The target is an ATP-cone domain-containing protein from the DPANN group.

Target sequence: MTAIIKRSGKRQKFSKAKIKRAIEKAAQKGKVSKKERLKIAREISEGISKAFRRTRSVRASEVRRRILQRLETKSKASVRAWQQYDRKRRNKKRR

Starting binder sequence: SEIEEVERILRSENFAAHFRDFLQPQAIASFSDDDGDEDAEEAEEEAERILEADPSAEERAQRVYRRYLRRKLRRLRRRARRQ

Folding the sequences together gives this model.
Amino acid sequence: MTAIIKRSGKRQKFSKAKIKRAIEKAAQKGKVSKKERLKIAREISEGISKAFRRTRSVRASEVRRRILQRLETKSKASVRAWQQYDRKRRNKKRR
Amino acid sequence: SEIEEVERILRSENFAAHFRDFLQPQAIASFSDDDGDEDAEEAEEEAERILEADPSAEERAQRVYRRYLRRKLRRLRRRARRQ
């Protein structure tokens, strides 16, 4: 029942499926093969879910940090792709 | 305005390009501390499921994105009237 907390205080439910999809998208942009990115997404999402199993709430950025730490050991290109999406999204909303 | 931007996208002759840019990972945004758009994440997921099941079904997947944009437009117009 872990909740993800946004800067505004809004709560979102923790979703292993969203973690998997986020990793798959970043890895796809990082040119990781489909077979490998599915494996990476499964392994990391399971590990992250276990790490927060007893946590009542966690900041969204902390979940991201933990995801990226694990993803970096598998594909630095995927981490760079993830960070590029963050920058693109931030720039679009900046003004 | 944000209303004008959404209206422009819905009318665009290059809607397919906007849809493909939309398919970039909305799930990644959910792990930002900034508020996410859960409707956008759901729409992206549905559109991708459609294309994964049938890569030739882009028109059907695009309809999911149009539905999301129309819902977003209704919310934005409702908010503007309360101002």

Every structure and outcome described here is predicted, and none comes from measurement.

The first design combines F31L, E45H and E48M. The binder's F31, on helix 2, nestles among target K18, I19, A22, V63, R64, I67 and W82, while its E45 and E48, on helix 3, form salt bridges with target R21 and K25. This variant is predicted to bind less avidly than the starting binder, which remains the parent sequence. Its placement is uncertain, but a smaller side chain at 31 or the missing charges could be responsible.

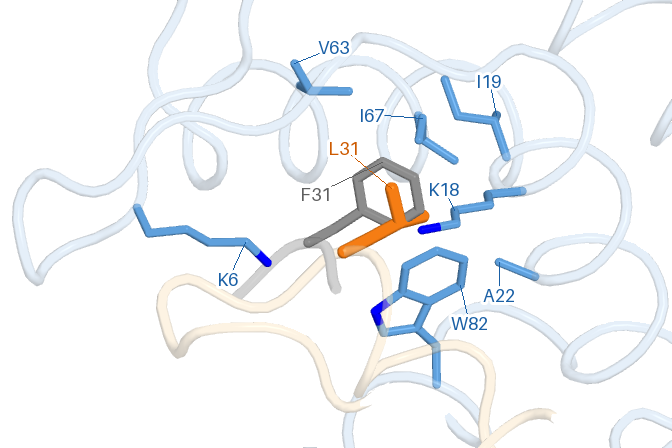
F31L is shown with the old side chain gray, the new one orange, and target residues including I19, V63 and W82 blue. Only one of the repeated predictions is pictured each time, with dashes for its possible hydrogen bonds; the discussion ignores those that don't recur across predictions.

E41V replaces a helix 3 glutamate that pairs with target K18. The edit is expected to leave the complex about as stable, and it is not kept. No reliable pose emerges, though the result suggests that this salt bridge adds little, as is common when water competes for the charges.

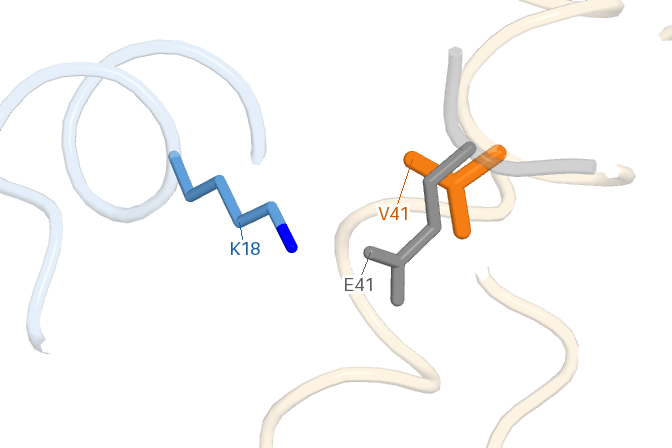
E41V is shown beside target K18.

F31H changes only the ring that lies against target I19, V63, I67 and W82. With this edit, the binder is predicted to bind less readily, so the parent sequence stays. The new contacts are unresolved, but histidine is smaller and more polar, probably a poor match for this largely hydrophobic pocket.

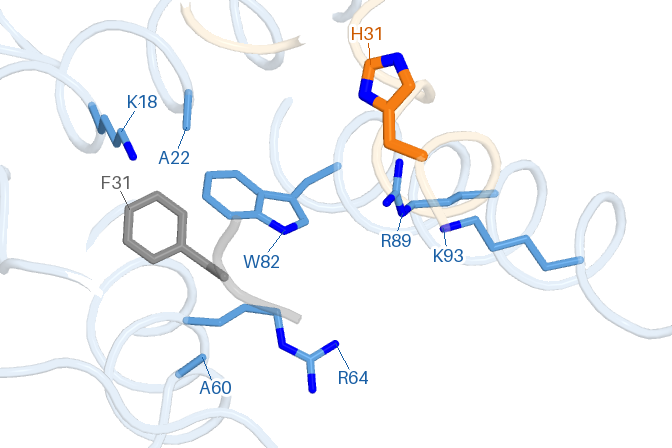
F31H is laid onto the parent's pose, near target A22, R64 and W82.

The next design makes Q26R on helix 2 with E41I and E52Q on helix 3. Of the old residues, only E41 has a steady partner, target K18. The variant is predicted to bind more weakly than the parent sequence and is dropped. It cannot be placed with confidence. Each edit makes the binder more positive, which may be unwelcome on a surface rich in lysine and arginine.

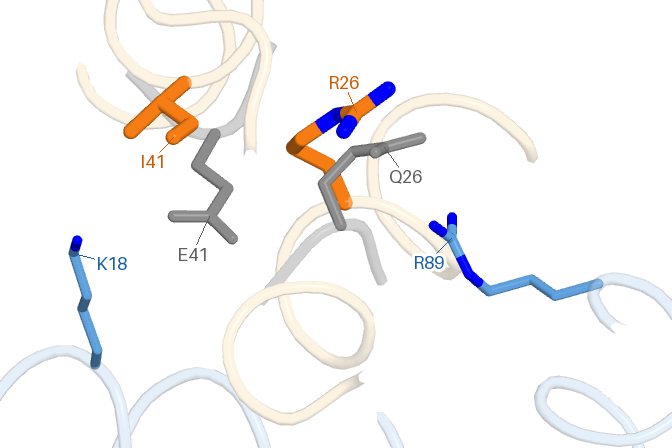
E41I and Q26R appear with target K18 and R89.

A29Y, E38L and E44Y come together. On helix 2, A29 rests against target R89; on helix 3, E38 and E44 only graze target Q12 and K25. The edits are expected to leave binding much the same and are not kept. Y29 lies against target Y85 and R89 and makes backbone hydrogen bonds to K6 and R89. Y44 meets target K18, and L38 finds no lasting partner. The gains may be offset at binder D33, which loses its packing against target R7 and its bond to A60.

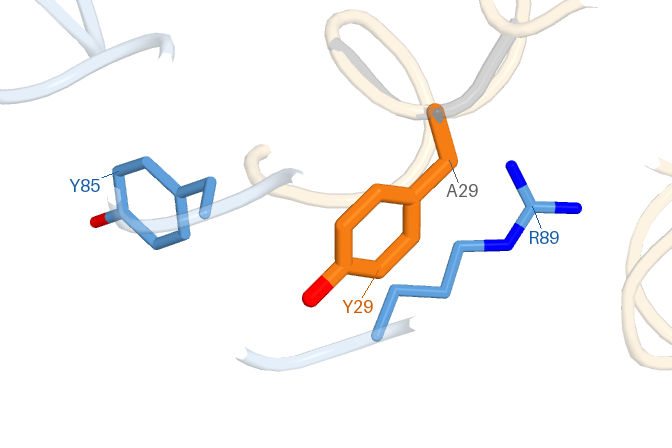
A29Y is shown with target Y85 and R89.

Q24M, I28R and F31Q all fall on helix 2, where Q24 brushes target Y85, I28 sits against target A22, W82 and Y85, and F31 fills the pocket. So edited, the binder is predicted to engage the target less readily, and the parent sequence stands. There is no dependable pose, but polar groups at 28 and 31 plausibly spoil hydrophobic packing.

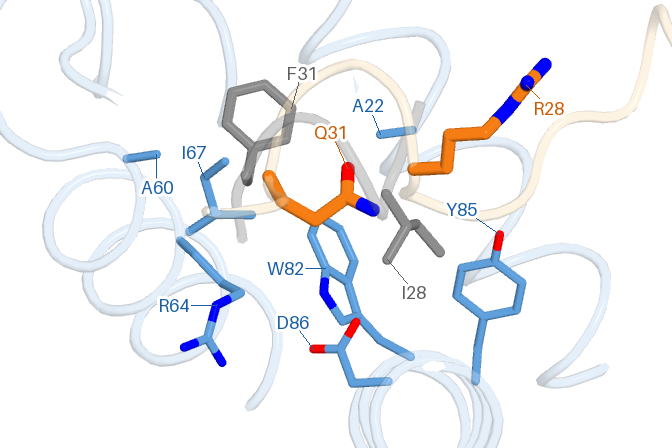
F31Q and I28R appear among target A22, I67, W82 and Y85.

Another design joins L23F, E41Q and E45L. L23, on helix 2, skims target K25, while E41 and E45 pair with target K18 and R21. The variant is predicted to bind about as well as the parent sequence, which is retained. F23 still only skims K25, Q41 hydrogen-bonds to target K18, and L45 leans on target K18 and R21. These neutral contacts may substitute for the salt bridges, since lysine and arginine offer carbon chains as well as charges.

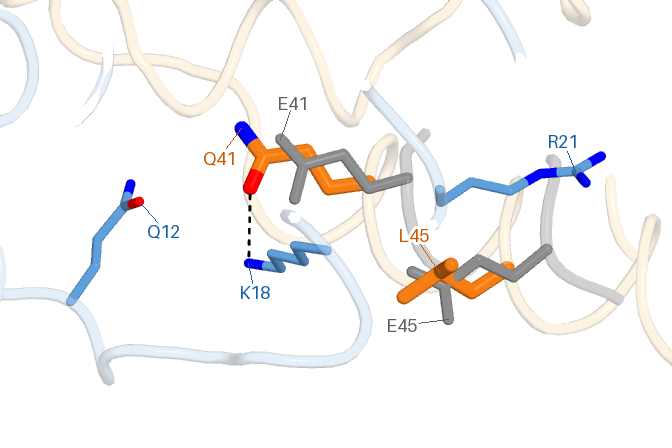
E45L and E41Q are shown with target Q12, K18 and R21.

F31Y, D34S and E48R alter the pocket residue, a loop aspartate bonded to target K6 and R7, and the partner of target K25. Together they are expected to weaken the complex and are discarded. The geometry is uncertain. Removing acids and adding arginine may suit this basic surface poorly, and the tyrosine may carry its own cost.

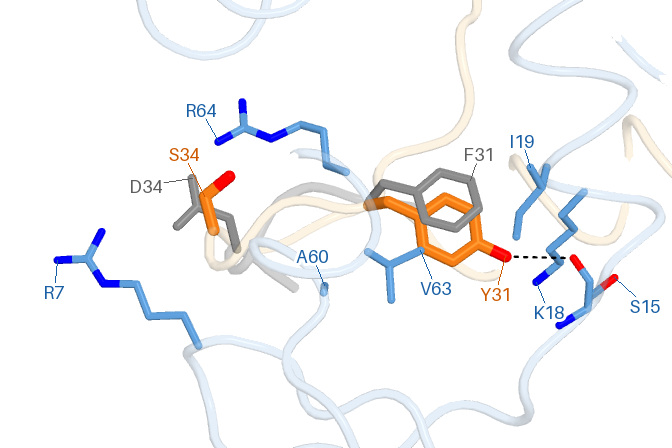
F31Y and D34S appear with target R7, I19, V63 and R64.

A27F enlarges a helix 2 residue that touches target R21 and A22. The binder is predicted to bind much as before, and the edit is not adopted. F27 keeps those contacts and reaches target K25, but binder I28 loses touch with target A22, so gain and loss may cancel.

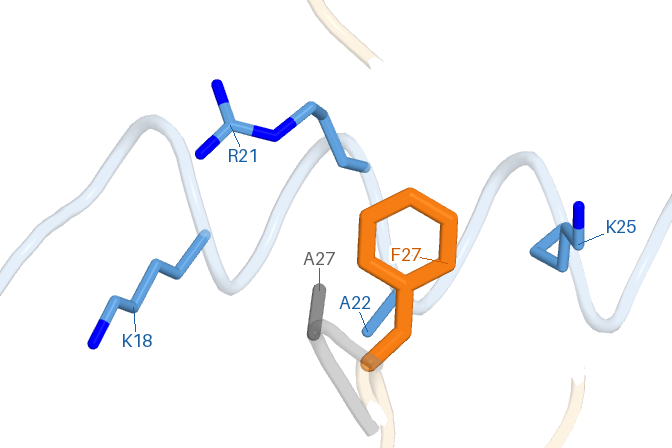
A27F is shown with target K18, R21, A22 and K25.

Next come I28Y, S30D and E45D. I28 contacts target A22, W82 and Y85, the backbone of nearby S30 bonds to target K6, and E45 pairs with target R21. This variant is computed to bind less avidly than the parent sequence and is set aside. Without a trustworthy pose the cause is unclear; tyrosine might crowd its neighbors, or the shorter D45 might reach its partner poorly.

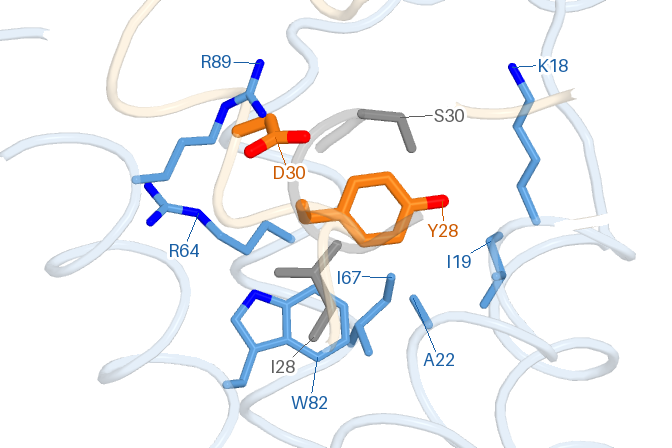
I28Y and S30D are laid onto the parent's pose, near target A22, W82 and R89.

F31V, E41D and E48Q change the pocket residue and the partners of target K18 and K25. The edits are expected to loosen the complex, so none is kept. Their contacts cannot be assigned. Valine probably underfills the pocket, although the helix 3 edits may contribute.

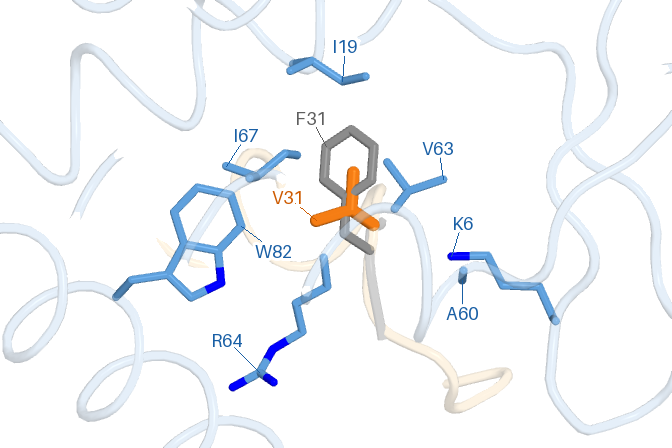
F31V is shown among target I19, V63, I67 and W82.

D33P edits the loop after helix 2. D33 lies against target R7 and bonds to it backbone to backbone, forms a salt bridge with target R59, and hydrogen-bonds to target A60 and S61. With proline here, predicted binding is about as before, and the parent sequence stays. P33 retains only the R7 contacts, suggesting that the backbone pairing matters more than the aspartate's polar network.

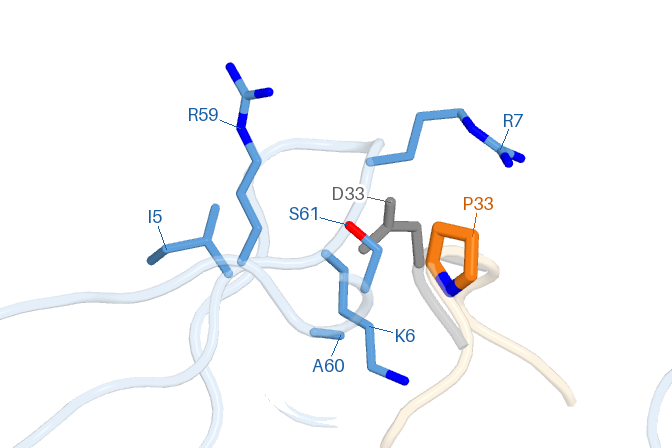
D33P appears with target R7, R59, A60 and S61.

F31Y, now alone, adds a hydroxyl to the ring surrounded by target I19, V63, I67 and W82. The variant is predicted to bind less tightly than the parent sequence and is dropped. Its pose is unresolved, but burying a hydroxyl without a good hydrogen-bond partner could explain the loss.

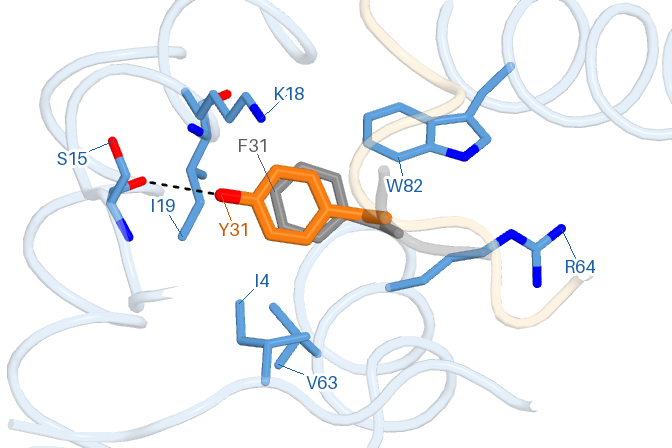
F31Y is shown with target I4, I19, V63 and W82.

D33W, D34E and E45N are made together. The old residues form salt bridges with target R59, R7 and R21, respectively. These edits are expected to weaken the complex and are not carried forward. No clear binding geometry emerges. Earlier designs tolerate losing the charge at 33 or 45, so extra bulk in the loop is one possible cause.

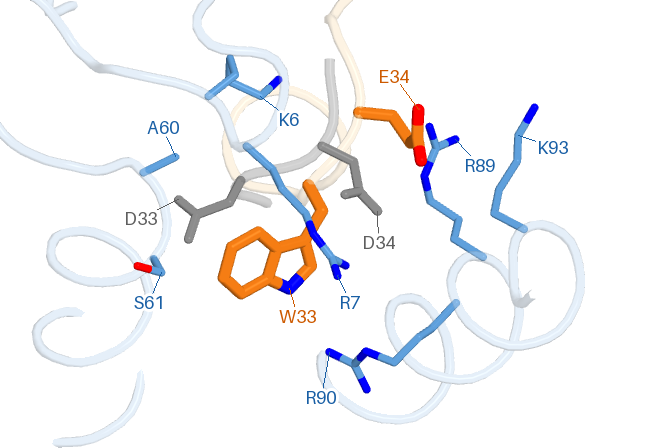
D33W and D34E appear with target K6, R7, A60 and S61.

F31W puts a larger ring where phenylalanine contacts target K18, I19, A22, V63, R64, I67 and W82. The binder is now predicted to bind more readily, and this design becomes the parent sequence. W31 reaches target I4, gives up A22 and I67, and keeps the rest. Its broad, mostly nonpolar indole probably fills the pocket more fully, without the polarity cost suggested for histidine or tyrosine.

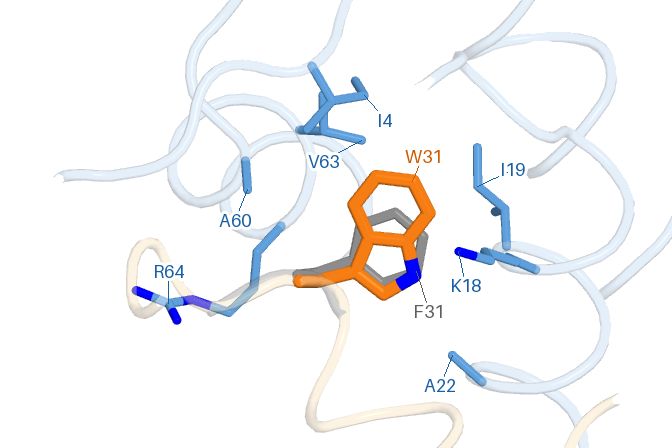
F31W is shown among target I4, K18, I19, V63 and R64.

D35N, made on the W31 parent sequence, changes a loop residue that hydrogen-bonds to target S8. The variant is expected to bind far less avidly and is rejected. It has no reliable pose, and the S8 bond alone hardly explains so large an effect. Since asparagine is similar in size, the charge may be what matters near target K6, R7 and K10.

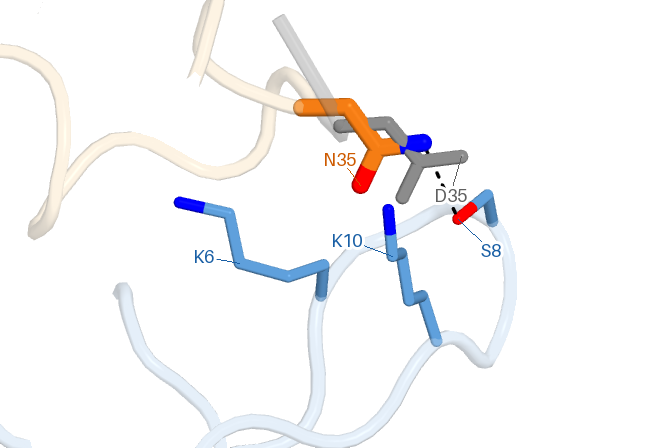
D35N appears with target K6, S8 and K10.

W31D, S32Y and D35Y span the pocket and loop. W31 occupies the pocket, S32 hydrogen-bonds to target K6 and R89, and D35 bonds to target S8. With these edits the binder is predicted to bind far less readily, so the parent sequence holds. The contacts are undetermined. Aspartate probably suits the hydrophobic pocket poorly, and losing D35 may add to the cost.

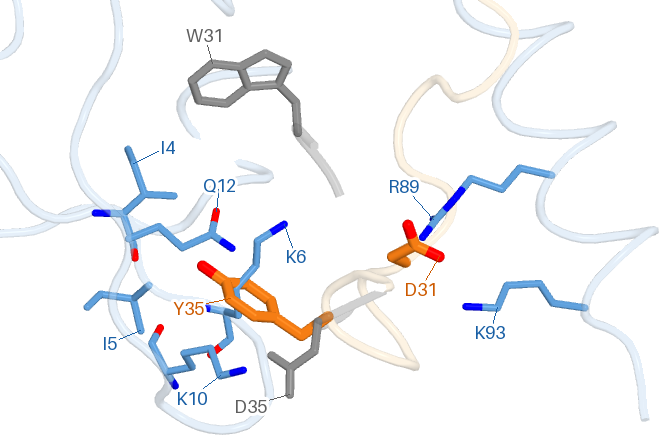
W31D and D35Y are laid onto the parent's pose, near target I4, K6 and K10.

P25M, E44A and Y65F fall on helices 2, 3 and 4. In the parent sequence, P25 grazes target Y85, E44 forms a salt bridge with target R21, and Y65 has no steady target contact. The edits are expected to strengthen the complex greatly, and all are kept. M25 lies against target K25 and Y85, while A44 and F65 make no lasting target contact. Binder D21 now pairs with target K25, and binder L23 and Q24 settle against target R21. Meanwhile, Q24 leaves target Y85 and I28 leaves target A26. Methionine's reach and the release of R21 may let helix 2 seat better, but no single edit can take the credit.

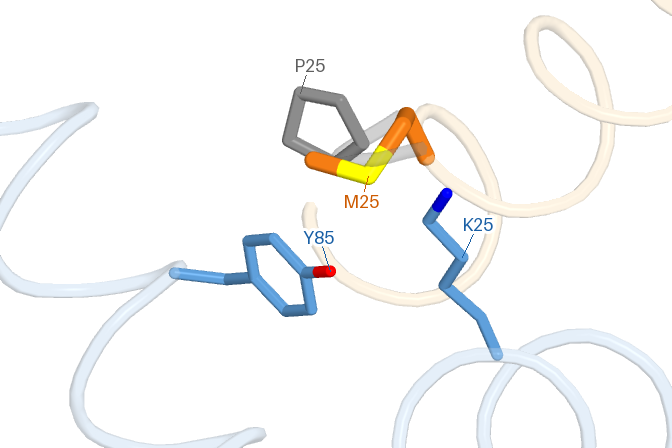
P25M is shown with target K25 and Y85.

The best design overall carries P25M, F31W, E44A and Y65F. It is predicted to bind far better than the starting binder, with a confidently modelled interface.

Final sequence: SEIEEVERILRSENFAAHFRDFLQMQAIASWSDDDGDEDAEEAAEEAERILEADPSAEERAQRVFRRYLRRKLRRLRRRARRQ

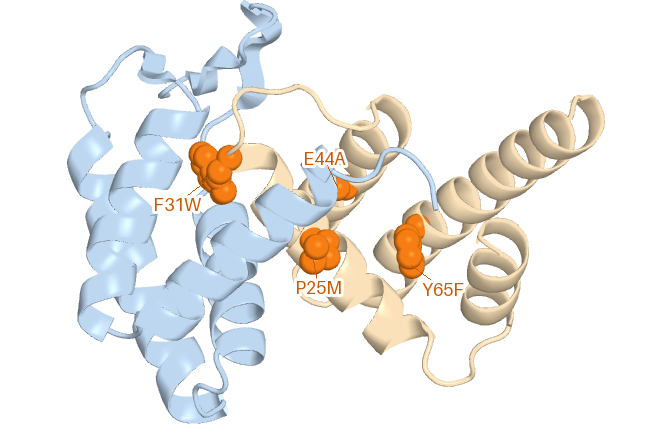
The whole final complex is shown with the target pale blue, the binder pale orange, and side chains that differ from the start as orange spheres.

The predictions favor a large, mostly nonpolar aromatic at binder position 31, in the pocket lined by target I4, I19, V63, I67 and W82. Tryptophan does best, ahead of phenylalanine, while every design with a smaller or more polar residue there fares worse. Nearby, the favored design has isoleucine at 28 against target A22, W82 and Y85, and methionine at 25 against target K25 and Y85, though neither position is tested alone.

In the binder's loop, the predictions favor keeping the backbone bonds to target K6 and R7 and, above all, aspartate at 35, where even asparagine is very costly. Position 33 accepts proline, positions 27 and 29 accept aromatic rings without clear gain, and the acids at 41 and 45 can give way to some neutral residues. The changes to avoid, by these predictions, are a small or polar residue in the pocket, the loss of D35 and, more tentatively, added arginines or a bulkier loop against this positively charged target.